Interviewer: A tyrosine on a beta strand marks this site on an acetyl xylan esterase domain-containing protein from Halobacteriales.

The target sequence is: MRGLAELANRSDEALGYRTCHTLQLHAQLFGRSLVGDRVWDVTCLLDFIEERSDIDDDRILVTGHSSGGAVALFSAAIDERIDAVAISSYFCTFEESIAAIDHCECNYVPGIAELGEQYDIAGLIAPRPFVATNGVEDDIFPIEGTKRAFERLQSIYTAAGAPEQCTLYIGDGGHEYYPDGVWPFVDDHF

The starting nanobody is: QVQLVESGGGLVQAGGSLKVSCAASGRTLGLYTVAWFRQAPGKEREFVSGIDRGGRTQYADSVKGRFTISRDNTKNTVSLQMDSLKPEDTAVYYCAATSILIKNMGYEELFDYWGQGTQVTVSS

Co-folded model of the target and the binder:
């Protein structure tokens, strides 16, 4: 049988900007979510890397932007084989982002808010190196929510004895990638 | 919480030098971005200089070449050495701190902790 992505692509109204919506709703028919499916893909990639003798898997960094940032976050939170994570334009409280502002459906993990806030999930990564990069003018991951989430995460990292291992970088723009916040982090921790 | 206390302000002749210092209690400044802002009478508060935990520094154009920001982690202080002072440098100087890295340290709203300020007066 062709997968959920094929079902979404058959929709006459699914012209790119609605593909996220259809795919998420189809995943929910099977008790899954897009984030969950993508995290599973990362897990499978890590399994593949471990089985190859010609790949150096000593230092694995996962990074992602926006919804890819969600996948990177959740992957690092559940899989200790990931040594460090860099989250681009996703880090914020759930309360002030996906619960308060319209987002592509692929950012929604059913039931996640009952388990904890985004900073609690990110706290599972401690003491491993963590950087989030966000824009001061990001309209869908508001800076006030990002600062609040980071304050909480920093408390978790401090309790884990690793206050220097989490970093938040704020760039001048909006919902975009900020390489100036990522590469110094990679240099310092890899 | 972090409590910031500025010191070293005073009256100085134009062309002179002055050093202001920001000390913290409760937590080490070594993990913080620390910046100096100043407010002259009747003017809006403006960025002067900042230093982040990685040692990156920024200066406002109006003070570049004359002011030097530095961090001393053994004393838990951040200092601003002000040389070649001009009457237009007269202001209350505020120390501010945040635990995040900021591309443009002039965004006041990104700083969580503020000192009470120290007066610098440059007489002509």
């Amino acid at each position: 049988m062709r997968g959920l992505a094929e079902l979404a692509n058959r929709s006459d109204e699914a012209l790119g900007y609605r593909t996220c919506h259809t795919l998420q709703l189809h995943a929910q028919l099977f008790g899954r979510s897009l984030v969950g499916d993508r995290v599973w893909d990362v897990t499978c990639l890590l399994d593949f890397i471990e089985e190859r003798s010609d790949i150096d898997d000593d230092r694995i960094l996962v990074t992602g932007h926006s919804s890819g940032g969600a996948v990177a976050l959740f992957s690092a939170a559940i899989d200790e084989r990931i040594d460090a994570v860099a989250i681009s334009s996703y880090f914020c409280t759930f309360e002030e982002s996906i619960a308060a502002i319209d987002h592509c459906e692929c950012n929604y993990v059913p039931g996640i808010a009952e388990l904890g806030e985004q900073y609690d999930i990110a706290g599972l990564i401690a003491p491993r190196p963590f950087v989030a990069t966000n824009g001061v003018e990001d309209d869908i991951f508001p800076i006030e929510g990002t600062k609040r989430a980071f304050e909480r995460l920093q408390s978790i990292y401090t309790a884990a004895g690793a206050p220097e291992q989490c970093t938040l970088y704020i760039g001048d723009g909006g919902h975009e990638y900020y390489p100036d916040g990522v590469w110094p982090f990679v240099d310092d921790h890899f | 919480q972090v409590q910031l206390v500025e010191s070293g302000g005073g009256l100085v002749q134009a062309g002179g030098s002055l050093k202001v210092s920001c000390a913290a209690s409760g937590r080490t400044l070594g993990l913080y971005t620390v910046a100096w802002f100043r407010q002259a009478p009747g003017k809006e508060r403006e960025f002067v200089s900042g230093i982040d935990r990685g040692g990156r520094t920024q200066y406002a154009d109006s003070v570049k070449g004359r002011f030097t920001i530095s961090r001393d982690n053994t004393k838990n202080t951040v200092s601003l050495q002000m040389d070649s002072l001009k009457p237009e440098d007269t202001a209350v100087y505020y120390c501010a701190a945040t635990s995040i890295l900021i591309k443009n340290m002039g965004y006041e709203e990104l700083f969580d902790y503020w000192g009470q300020g120290t007066q610098v007066t440059v007489s002509s």

How do they meet?

Designer: Every structure and binding effect here is a computed prediction, not a measurement. Numbering is sequential along each chain; the residues we discuss from 136 upward are the target's, and lower ones are the binder's. The binder's CDR3 loop runs alongside that tyrosine, Tyr169, pairing backbones with Leu168 and Ile170.

Interviewer: The first step is Lys103Glu. The lysine lies against Tyr169, Gly171 and Asp172, pairs backbones with Ile170 and forms a salt bridge with Asp180. Does binding drop?

Designer: No, predicted binding climbs, and this becomes the running best. Glu103 loses only the salt bridge and adds a hydrogen bond to the Asp172 backbone. Binder Asn104 and Tyr107 also bond to Asp172, so the loop probably settles better there.

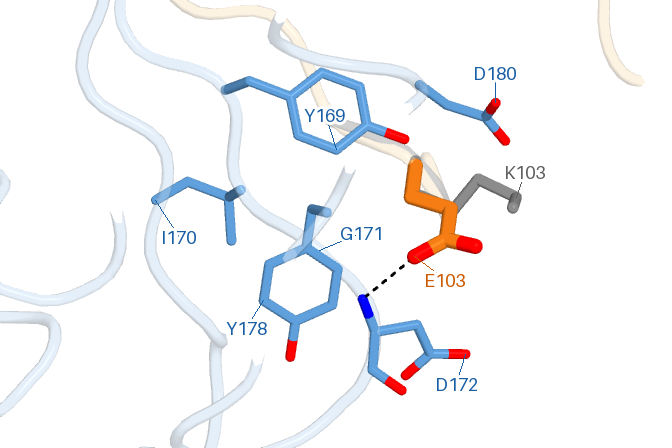
Lys103Glu near Tyr169, Asp172 and Asp180, with the old side chain gray, the new one orange and target residues blue. Dashes in these pictures mark polar contacts in a single prediction; only those that persist from model to model count as bonds in the text.

Interviewer: Would Glu103Asn, replacing that glutamate beside Gly171 and Asp172, bind any differently from the running best?

Designer: Yes, far more weakly in the prediction, so glutamate stays. Asn103 hydrogen-bonds to Tyr169 and Asp172, but leaves Gly171, while Asn104 and Tyr107 lose their Asp172 bonds. Its own bonds apparently cannot replace that arrangement.

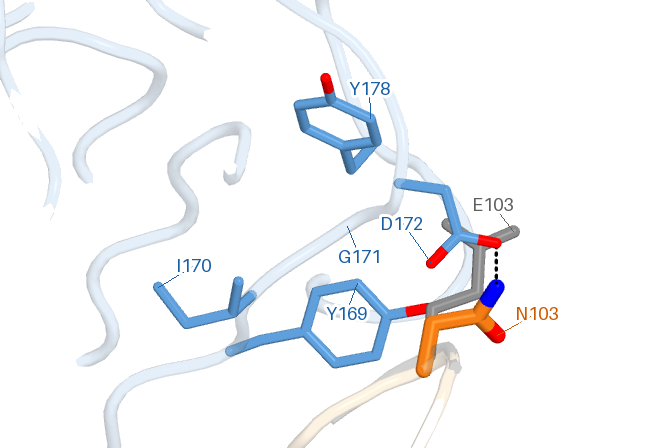
Glu103Asn beside target Tyr169, Gly171 and Asp172.

Interviewer: Tyr107 touches Val136 and bonds to Asp172. Say what Tyr107Leu does to the interaction.

Designer: Nothing notable; the modelled interaction holds, and tyrosine stays. Leucine keeps only Val136, while binder Leu31 and Leu110 gain contacts. Either the tyrosine's bond matters little or those gains offset it.

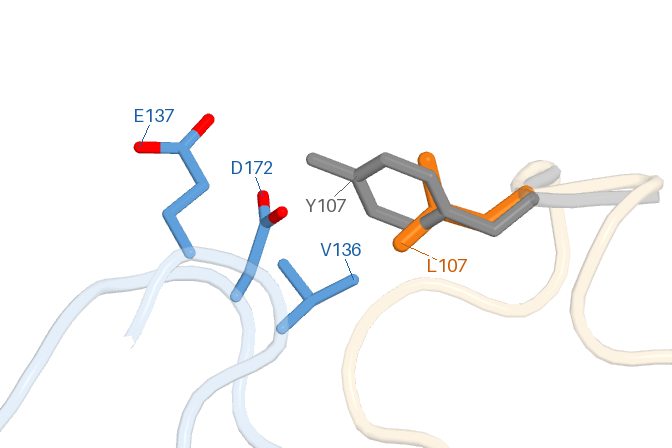
Tyr107Leu beside target Val136, Glu137 and Asp172.

Interviewer: Leu110 rests against Ile143 and Ile170, its backbone bonding to Lys147. Help me understand how Leu110Met affects recognition.

Designer: Predicted recognition suffers, so leucine remains. Methionine touches Lys147 instead of the isoleucines, and Asn104 leaves Asp172. Branched leucine probably fits that hydrophobic patch better than a flexible chain.

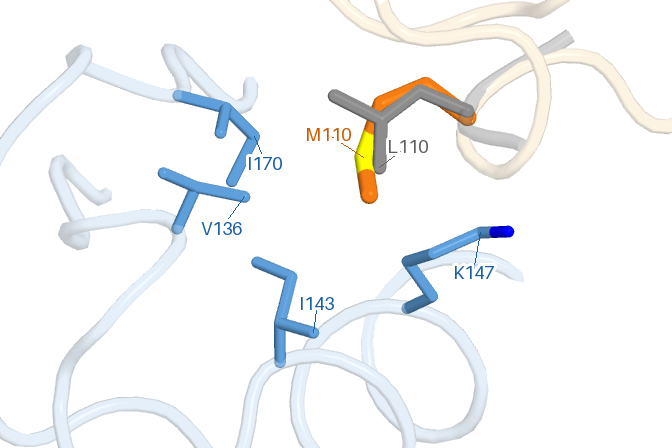
Leu110Met among target Ile143, Lys147 and Ile170.

Interviewer: Leu101 touches Thr167 and Tyr169 and pairs backbones with Leu168 and Ile170; Glu103 holds Asp172. Characterise Leu101Ile with Glu103Tyr.

Designer: Very unfavourable: computed binding suffers greatly, and neither is kept. No reliable bound arrangement emerges, so contacts cannot explain the loss or separate the mutations.

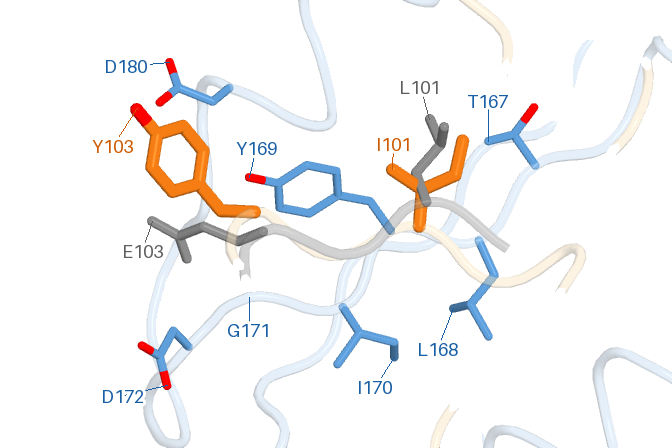
Leu101Ile and Glu103Tyr laid onto the earlier design's pose, along target Thr167 to Asp172.

Interviewer: Ser99 hydrogen-bonds to Gln154, and Leu110 covers the isoleucines. Judge Ser99His with Leu110Gly: does binding drop?

Designer: Yes, predicted binding drops, and the running best stands. His99 lies against Phe150 and Gln154, but Gly110 only grazes Lys147, and Asn104 and Tyr107 lose their Asp172 bonds. Removing leucine's side chain is a plausible cause, though neither mutation is isolated.

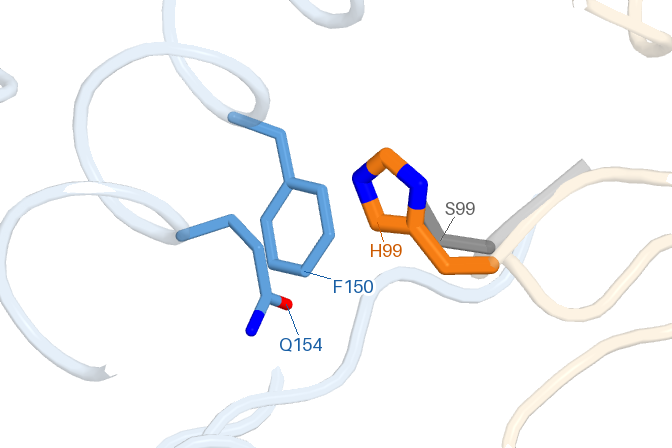
Ser99His beside target Phe150 and Gln154.

Interviewer: Ser99Ile replaces the same Gln154 partner, and Phe111Tyr changes a residue just brushing Lys147. Would the pair bind any differently?

Designer: No, essentially no differently as modelled, and neither carries forward. Ile99 contacts Phe150 and Gln154, while Tyr111 has no consistent partner. Packing may compensate for serine's lost hydrogen bond.

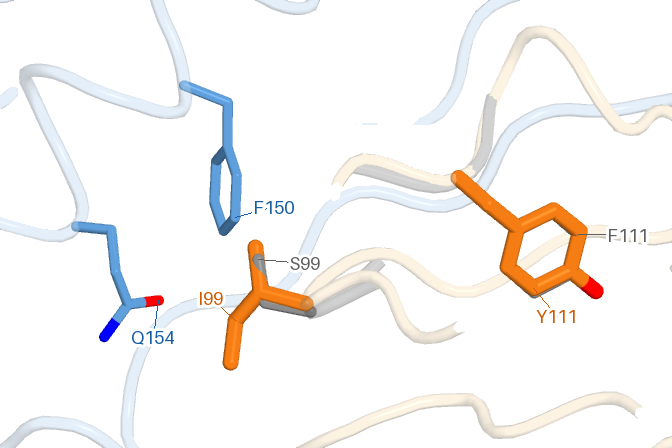
Ser99Ile and Phe111Tyr, with target Phe150 and Gln154.

Interviewer: With Leu101 on the strand and Leu110 on the isoleucines, what does Leu101Ile plus Leu110Trp do to the interaction?

Designer: It loosens the predicted interaction, so both leucines stay. Ile101 preserves the strand contacts, and Trp110 reaches Val136, Ile143, Lys147 and Ile170. However, Tyr107 leaves Val136, Asn104 leaves Asp172, and Glu103 sits near Asp172's like charge. The large ring may displace its neighbours.

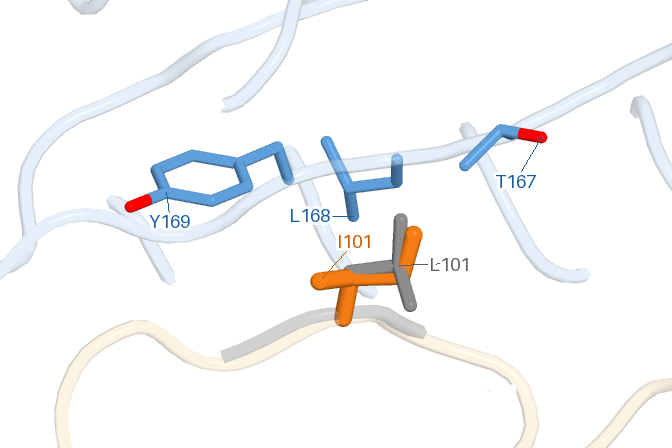
Leu101Ile beside target Thr167, Leu168 and Tyr169.

Interviewer: I wonder how Leu101Asp with Leu110Val, at those same strand and isoleucine contacts, affects recognition.

Designer: Recognition is predicted to suffer badly, and both are dropped. There is no dependable pose to interpret. A short, charged aspartate may sit poorly against Tyr169, or valine may fall short of the patch, but that is conjecture.

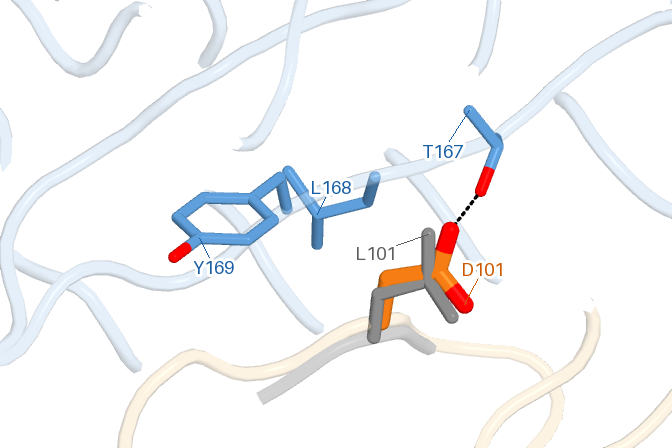
Leu101Asp beside target Thr167, Leu168 and Tyr169.

Interviewer: Characterise Leu101Arg alone, replacing the leucine against Thr167 and Tyr169.

Designer: Neutral: expected binding is about unaltered, and leucine stays. Arginine loses Thr167 but keeps Tyr169 and the backbone pairing. Its long hydrocarbon stem probably stands in for leucine, so charge itself seems tolerable here.

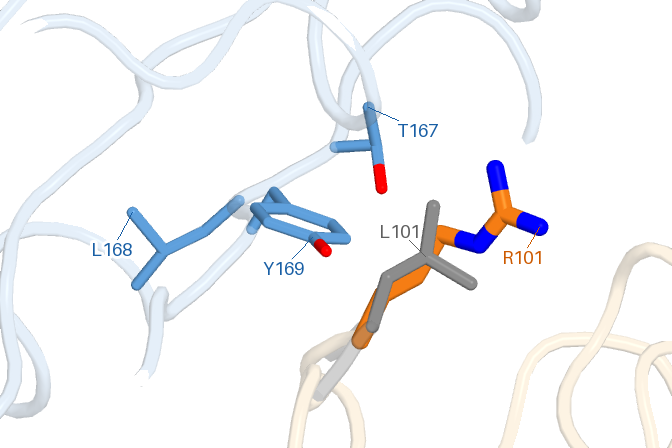
Leu101Arg beside target Thr167, Leu168 and Tyr169.

Interviewer: Ile100 sits against Phe150 and Leu168, while Ile102 scarcely reaches Ile170. Judge Ile100Val with Ile102Leu: does binding drop?

Designer: No, it climbs in the prediction, and both join the running best. Val100 keeps its partners and adds Ile170, which Leu102 now contacts properly, although Asn104 leaves Asp172. Together they probably fit the hydrophobic surface more closely.

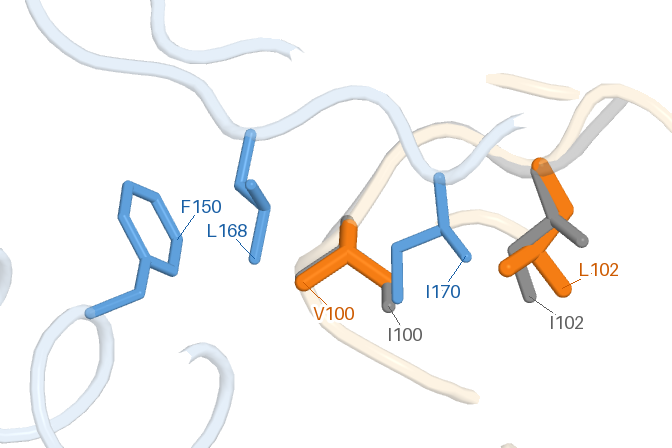
Ile100Val and Ile102Leu beside target Phe150, Leu168 and Ile170.

Interviewer: Ser99 still bonds to Gln154, and Leu110 now touches Ile170, its backbone bonding to Lys147. Would Ser99Leu with Leu110Asp bind any differently?

Designer: Yes, far more weakly as computed, so neither is kept. Leu99 touches Gln154 without the hydrogen bond. Asp110 abandons Ile170 for a salt bridge with Lys147, while binder Asp112 loses its own bridge to that lysine. Trading bridges while losing packing probably hurts, though Leu99 may contribute.

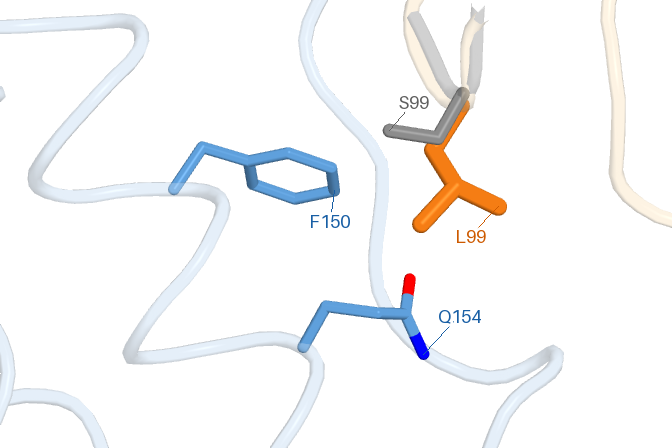
Ser99Leu beside target Phe150 and Gln154.

Interviewer: Leu102 touches Ile170, and Glu103 lies along Tyr169 to Asp172. Say what Leu102Phe with Glu103Lys does.

Designer: It greatly loosens the modelled interaction, and the running best stands. Phe102 still touches Ile170. Lys103 regains the Asp180 bridge but loses its other contacts, including backbone pairing. The starting lysine kept that pairing, so the bulkier neighbour may share responsibility.

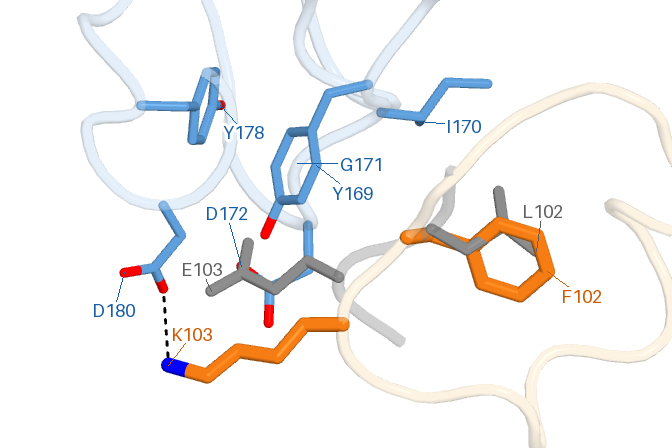
Glu103Lys and Leu102Phe near target Ile170, Asp172 and Asp180.

Interviewer: Leu101 now touches Tyr169 and pairs with the strand. Help me understand the effect of Leu101Ile alone.

Designer: Predicted recognition looks essentially the same, and leucine remains. Isoleucine keeps those contacts and adds Thr167. This suggests that Glu103Tyr and Leu110Trp drove the losses in their steps, although the surrounding loop has since changed.

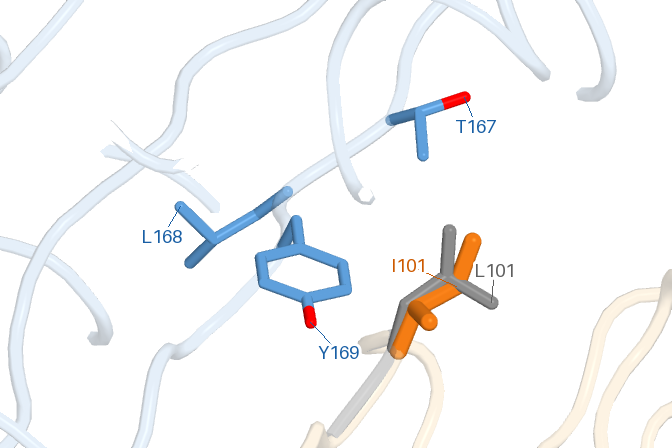
Leu101Ile against target Thr167, Leu168 and Tyr169.

Interviewer: Ser99 bonds to Gln154, and Tyr107 contacts Val136 and Asp172. Characterise Ser99Asn with Tyr107Arg.

Designer: Favourable: predicted binding improves, and both are kept. Asn99 retains the hydrogen bond while resting against Phe150 and Gln154. Arg107 keeps Val136 and forms salt bridges with Glu137 and Asp172, and Asn104 bonds to Asp172 again. Added packing and complementary charge could both help; this step cannot separate them.

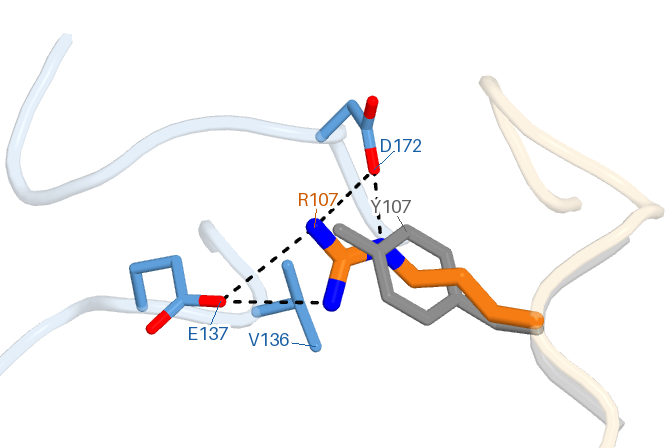
Tyr107Arg beside target Val136, Glu137 and Asp172.

Interviewer: Which design is best overall?

Designer: That one, carrying Ser99Asn, Ile100Val, Ile102Leu, Lys103Glu and Tyr107Arg. Its predicted binding is far better than the starting nanobody's, and its interface is confidently modelled.

Its sequence is: QVQLVESGGGLVQAGGSLKVSCAASGRTLGLYTVAWFRQAPGKEREFVSGIDRGGRTQYADSVKGRFTISRDNTKNTVSLQMDSLKPEDTAVYYCAATNVLLENMGREELFDYWGQGTQVTVSS

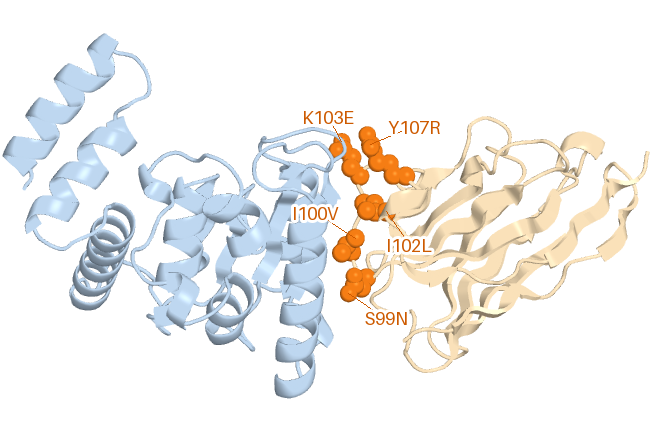
The final complex, with the target pale blue, the binder pale orange and side chains that differ from the start as orange spheres.

Interviewer: What does this target want from a binder?

Designer: The predictions favour backbone pairing from binder positions 101 and 103 to the target strand at Leu168 and Ile170. Position 101 accepts leucine, isoleucine or arginine against Tyr169, while 103 prefers glutamate among the residues tried. Around Ile170, they favour moderate aliphatic side chains: Val100 with Leu102, and Leu110 nearby. At the flanks, they favour polar Asn99 at Gln154 together with positive Arg107 at Glu137 and Asp172. Leu31, Arg53 and Asp112 also make contacts, but their importance is untested.

They disfavour asparagine or lysine at 103, methionine at 110, and the combinations containing Tyr103 or Asp101. Every variant replacing Leu110 fares worse, even when it offers a new salt bridge or broader packing.